The surface this binder covers belongs to a WhiB family redox-sensing transcriptional regulator from Streptosporangium. It is made of short helices and loops, with acidic and basic side chains mingled among histidines and nonpolar residues. The binder is a nanobody, numbered sequentially along its chain. All structures and binding effects here are computed and would need experiments to confirm them.

Target sequence: MAIAAAIRTWHDDAECRGIDHYVFANDTEPLPDGRPRPPYDDEEAKRYCRRCPVRERCLKDALDRRDFHLTRGGLNSDELRAESRRRVRRAAAAR

Starting nanobody: EVQLVESGGGVVQPGGSLRLSCVASRITVSKSASAWYRQTPGNQRDWLATILTRGSTYYADSVKGRFTVSRDNAKNTVYLQMNSLRPEDTALYYCRDPYNGYWGQGTLVTVSS

Modelled complex:
Amino acid sequence: MAIAAAIRTWHDDAECRGIDHYVFANDTEPLPDGRPRPPYDDEEAKRYCRRCPVRERCLKDALDRRDFHLTRGGLNSDELRAESRRRVRRAAAAR
Amino acid sequence: EVQLVESGGGVVQPGGSLRLSCVASRITVSKSASAWYRQTPGNQRDWLATILTRGSTYYADSVKGRFTVSRDNAKNTVYLQMNSLRPEDTALYYCRDPYNGYWGQGTLVTVSS
């Protein structure tokens, strides 16, 4: 029922709940003082995702929206883009 | 219940500008990621832009350089400034916390050709 879905989001069950979303972001913008950011290490984010009971729902949402800027459902930005392309190719082949 | 209310849509000429607003209740936008999406008939809602808790912003290639997402923490509001609008930007626009599955009704932007 659509009305009941607003009481609690799947995010409330997520292992990353309460963690600064910056951990999950591949932020390539320079720091405020103009220095380049360190290379993104997605391992901490992936450790949360590996324990996450709603990992698959999170992944589906990211792919459905084509929102690839965060590590979602255990996949970093590049992996999300690759997975999206793979699913499109697989769907086309199955026609 | 989390409620995000979009507003500021309207009819605008190509090349024009428009600022959309997203007012949140029951969540604090400075402690959440906030994102904008748009939908044309028959298609899924596509991501456009995100602002993170620390203020970092990200944009889809189709809008980068033309759209700017920003936040006013005192008003608990997220904005989408849309410049250099094109007929293909005509759509229903939504805001959402990317981790919140709840969608509002959206605000309609029409760019007349």

At the outset, the binder's framework gathers around target Arg65, its CDR2 loop reaches target Asp20, Asp27 and His69, and its CDR3 lies against target His21 and Leu70. Each variant is compared with the baseline, the best design up to that point.

The first variant combines T53A, Y99L and N100K. Binder Thr53 hydrogen-bonds to target Asp20, Tyr99 rests on target His21, Leu70 and Arg72, and Asn100 grazes target Thr9. The combination is predicted to benefit binding and becomes the baseline. Ala53 makes no lasting contact and Lys100 only brushes the target, but Leu99 settles against target His21, Phe24 and Leu70. Leucine plausibly suits this largely nonpolar patch, although no single mutation can claim the gain.

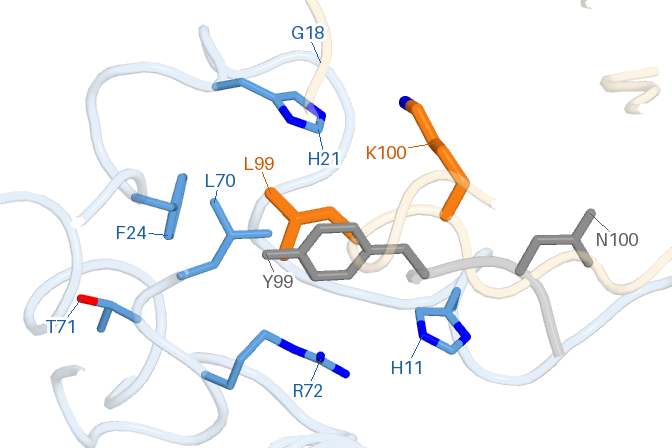
Y99L and N100K near target His21, Phe24 and Leu70, with old side chains gray, new ones orange and target residues blue. Throughout, dashed lines are the polar contacts of just the one model drawn; only those that persist from model to model count as bonds in the text.

L99N replaces the leucine lying against target His21, Phe24 and Leu70. This variant probably binds far more loosely than the baseline, and no reliable complex emerges. Asparagine is close to leucine in size, so the likely fault is polarity: its amide gives up water for neighbours that offer few hydrogen bonds in return.

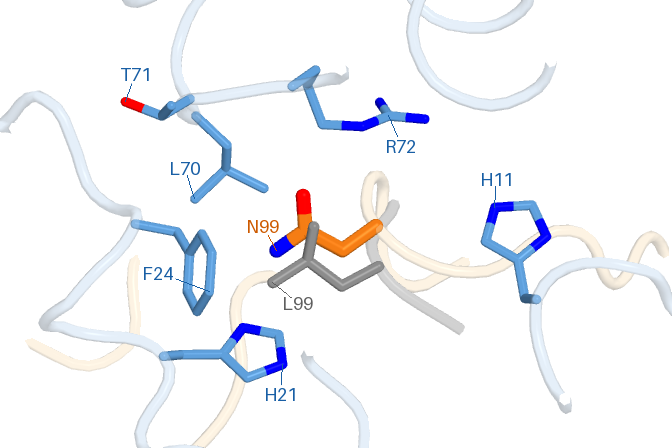
L99N laid onto the baseline pose, near target His21, Phe24 and Leu70.

T50N, Y58E and G101L come together. Binder Thr50 grazes target Asp67, and Gly101 target Thr9 and His11. Binder Tyr58 hydrogen-bonds to target Asp27 and Thr28 while leaning on His69. The predicted verdict is a severely impaired binder, with no dependable placement on the target. Glutamate beside an aspartate is suspect, but the mutations cannot be separated here.

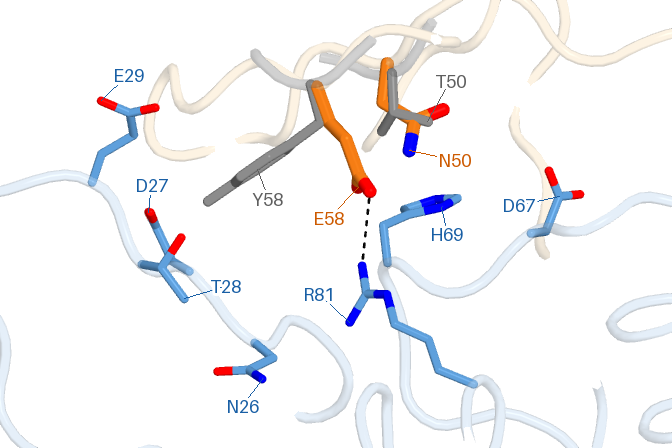
Y58E and T50N near target Asp27, Thr28, Asp67 and His69.

Y58N alone exchanges the tyrosine that links target Asp27, Thr28 and His69. This sequence is expected to bind more loosely. Asn58 still touches target His69 but makes none of the hydrogen bonds, presumably because it is too short to reach.

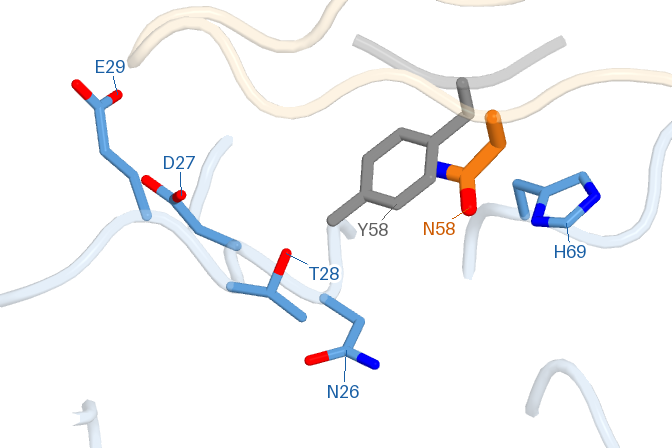
Y58N near target Asp27, Thr28 and His69.

S32G removes a CDR1 side chain that just brushes target His21. The mutation is expected to weaken the complex. Gly32 keeps the faint contact, but binder Asp97 loses its hydrogen bond to His21. Serine may therefore help indirectly, by steadying the neighbouring loops.

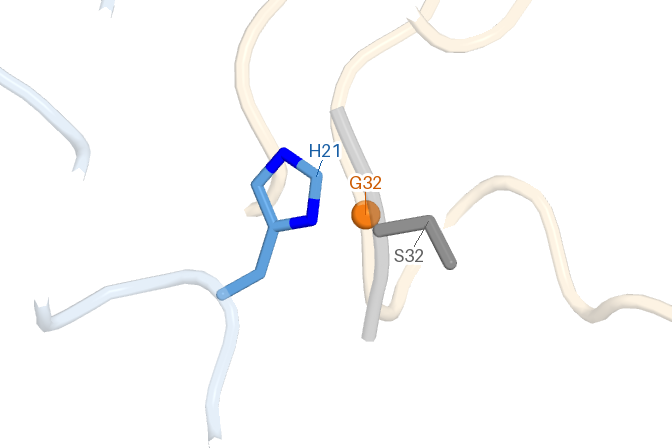
S32G beside target His21.

The next variant carries A35L, R54I and D97P. Binder Ala35 lightly touches target Asp67, Arg54 lies near the like charge of target Arg37, and Asp97 hydrogen-bonds to target His21. The set is predicted to be highly detrimental, and it yields no credible binding mode. Any relief of repulsion may be outweighed by added bulk at position 35 or by proline's inability to replace the aspartate's bond.

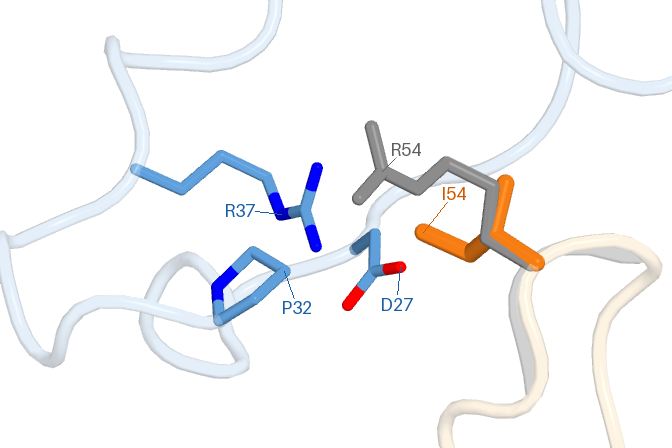
R54I laid onto the baseline pose, near target Asp27, Pro32 and Arg37.

Y58G, P98V and Y102F follow. Binder Tyr58 bonds to target Asp27 and Thr28. Pro98 covers target Leu70 and hydrogen-bonds through its backbone to His11, while Tyr102 skims target Ile7 and Thr9. This variant is probably much looser than the baseline. Gly58 hardly reaches target His69, Val98 keeps Leu70 but loses His11, and Phe102 has no lasting contact. The lost hydrogen bonds are a plausible shared cause.

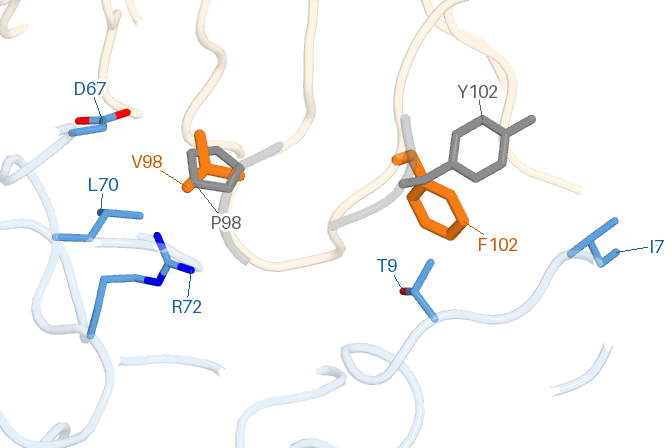
P98V and Y102F near target Ile7, Thr9 and Leu70.

G101N adds a side chain where the binder passes lightly over target Thr9 and His11. The prediction is a badly impaired binder that cannot be placed reliably. Such faint contacts do not explain the loss. CDR3 may need a backbone shape, or a clearance, that only glycine readily allows.

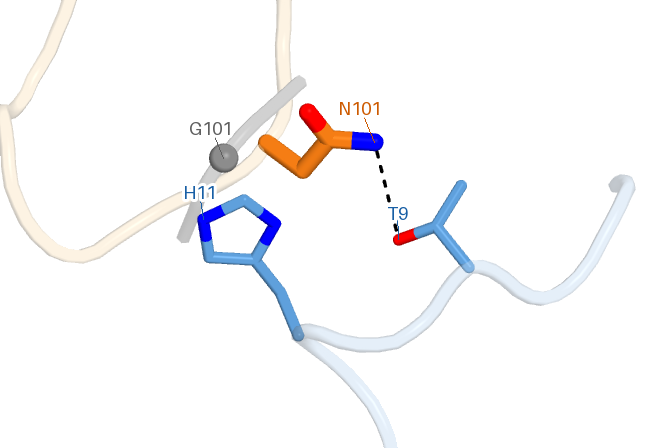
G101N near target Thr9 and His11.

Y58E now appears by itself, replacing the tyrosine that contacts target Asp27, Thr28 and His69. The sequence is predicted to bind far more loosely, with no trustworthy pose. Glutamate removes the ring and would bring negative charge toward target Asp27 and Glu29, which may be why it fares worse than asparagine. This mutation alone could account for the result with T50N and G101L.

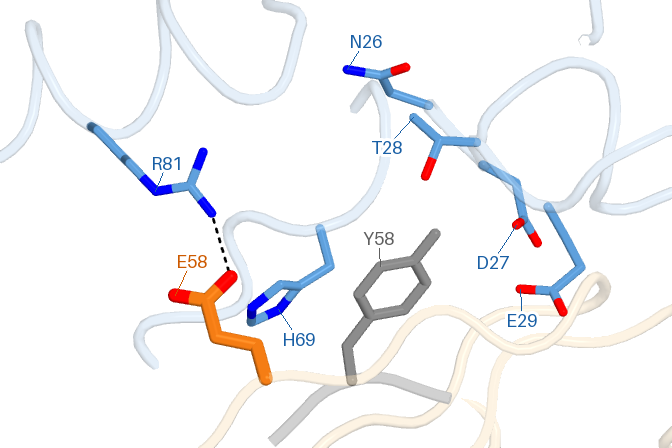
Y58E near target Asp27, Thr28, Glu29 and His69.

Y58W puts a larger ring in place of the tyrosine bonded to target Asp27 and Thr28. It is expected to weaken the complex. Trp58 lies against target Asn26, Asp27 and His69 without hydrogen-bonding, and binder Pro98 loses its bond to target His11. Extra aromatic surface apparently cannot replace a well-placed hydroxyl.

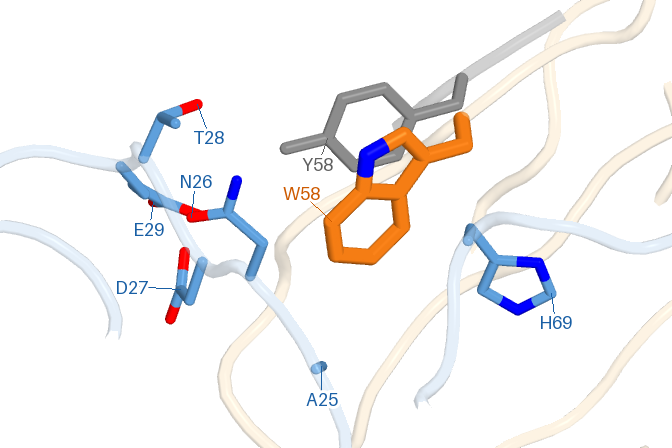
Y58W near target Asn26, Asp27, Thr28 and His69.

P98G removes the proline that rests on target Leu70 and whose backbone bonds to target His11. The computed effect is strongly detrimental, leaving no well-defined complex. Glycine offers no side chain for packing and probably frees a loop that proline holds in shape.

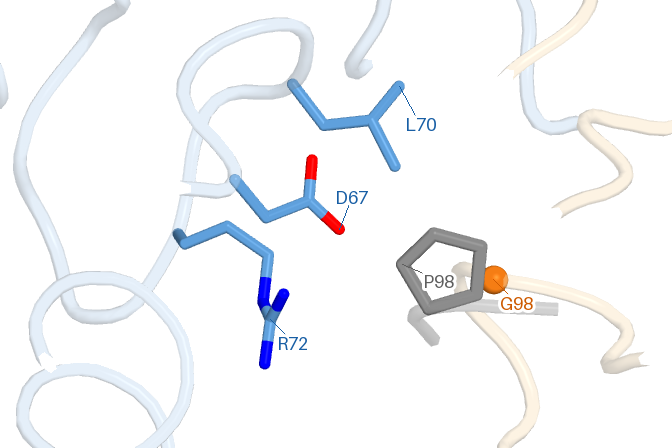
P98G near target Asp67, Leu70 and Arg72.

K31Y, S32H and T50K alter residues at the margin of contact: binder Lys31 and Ser32 brush target His21, and Thr50 brushes target Asp67. The variant is probably far looser than the baseline, and its position on the target is unresolved. The larger side chains may crowd the interface, but no individual cause can be identified.

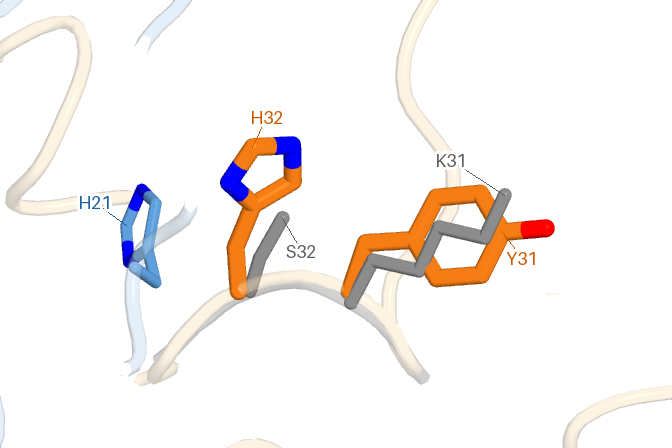
K31Y and S32H laid onto the baseline pose, beside target His21.

Y102P changes the CDR3 tyrosine that skims target Ile7 and Thr9. The predicted verdict is an improved binder, and it becomes the baseline. Pro102 only grazes Thr9, so direct contact does not explain the gain. Binder Arg96 no longer sits close to the like charge of target Arg65, and proline may also stiffen the base of CDR3 in a useful shape.

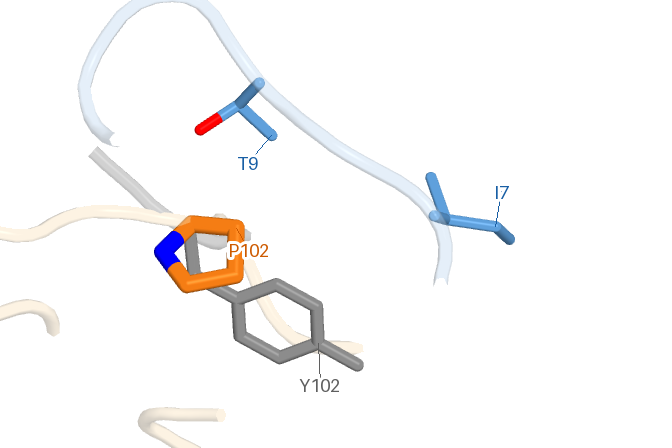
Y102P near target Ile7 and Thr9.

K31G, S56R and L99I are made together. In this baseline, binder Lys31 brushes target His21, Ser56 hydrogen-bonds to target Asp27 and touches Glu29, and Leu99 lies on target Phe24 and Leu70. The sequence is expected to bind much more loosely. Ile99 keeps the nonpolar contacts, but Arg56 forms no salt bridge to replace the serine's bond, and binder Pro98 loses target His11. Either loss could contribute, and opposite charges evidently do not guarantee pairing.

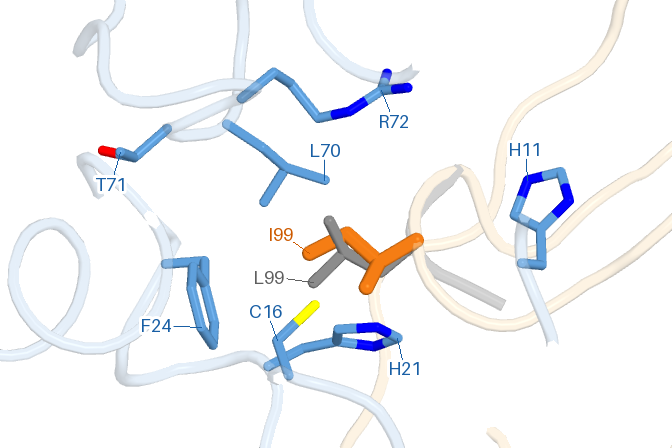
L99I near target His21, Phe24 and Leu70.

P98Y sets an aromatic ring where the binder's proline meets target Leu70 and His11. It is expected to weaken the complex greatly, and no convincing pose is found. Since glycine also fares badly here, the site seems to favor proline's compact, constrained shape.

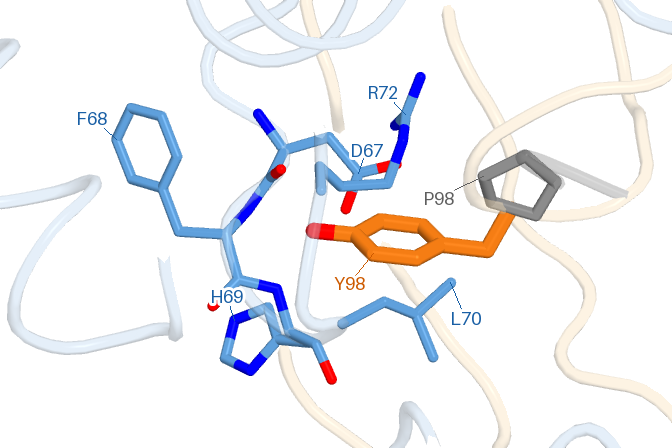
P98Y laid onto the baseline pose, near target Asp67, Leu70 and Arg72.

Another variant joins K31R, L52R and Y58F. Binder Lys31 grazes target His21, and Leu52 lies against target Ala25 and Asp27. Binder Tyr58 bonds to target Asp27 and the Thr28 backbone, and touches Glu29 and His69. The combination is predicted to be detrimental. Arg31 forms a salt bridge with target Asp20, and binder Arg52 and Arg54 pair with target Asp27. However, Phe58 keeps only His69, and binder Ser56 loses its bond to Asp27. The new bridges seem not to repay these losses, though the missing hydroxyl is not tested alone.

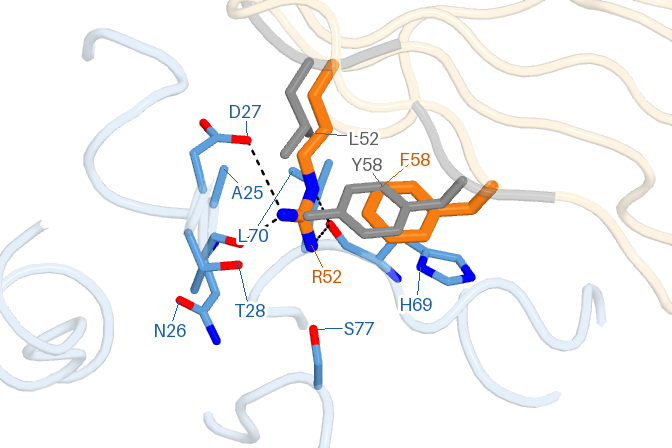
L52R and Y58F near target Ala25, Asn26, Asp27 and His69.

T28D, P98E and K100N are also tried together. The binder's own Thr28 has no lasting contact, Pro98 engages target His11 and Leu70, and Lys100 skims target His11 and Gly18. The variant is probably looser than the baseline. Asp28 stays clear of the target, and Asn100 bonds to target His21. Glu98 keeps Leu70 and forms a salt bridge with target Arg65, but loses His11 and approaches the like charge of Asp67. Binder Gln44 and Arg45 lose their hydrogen bonds to Arg65, suggesting that the new bridge competes with the framework for this arginine.

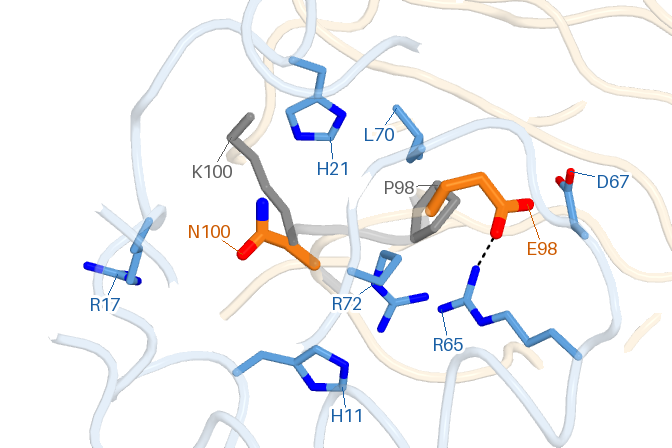
P98E and K100N near target His21, Arg65, Asp67 and Leu70.

The best design overall carries T53A, Y99L, N100K and Y102P. It is predicted to bind far better than the starting nanobody, with moderate confidence in the modelled interface.

Final nanobody: EVQLVESGGGVVQPGGSLRLSCVASRITVSKSASAWYRQTPGNQRDWLATILARGSTYYADSVKGRFTVSRDNAKNTVYLQMNSLRPEDTALYYCRDPLKGPWGQGTLVTVSS

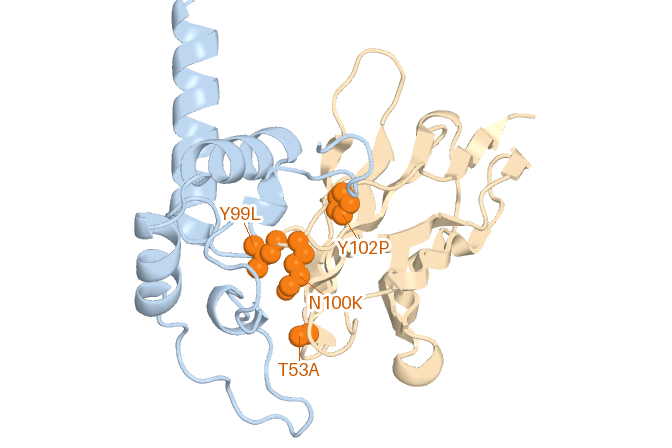
The whole final complex, with the target pale blue, the binder pale orange and side chains that differ from the start as orange spheres.

Against this target, the predictions favor a nonpolar side chain such as leucine at binder position 99, facing target Phe24 and Leu70, within a CDR3 shaped by Pro98, Gly101 and Pro102. On the target's acidic loop around Asp27, they favor neutral hydrogen-bond donors: above all binder Tyr58, whose ring also reaches target His69, and probably Ser56. Binder Ser32 is worth keeping for its apparent indirect support.

The modelled interface also rests on residues never mutated here. Binder Tyr37, Gln44, Arg45, Trp47 and Trp103 surround target Arg65, while binder Asp46 and Arg96 pair with target Arg66 and Asp61, respectively. The predictions argue against a polar amide at position 99, negative charge at 58, glycine or a bulky ring at 98, a side chain at 101, and new salt bridges gained at the expense of existing hydrogen bonds.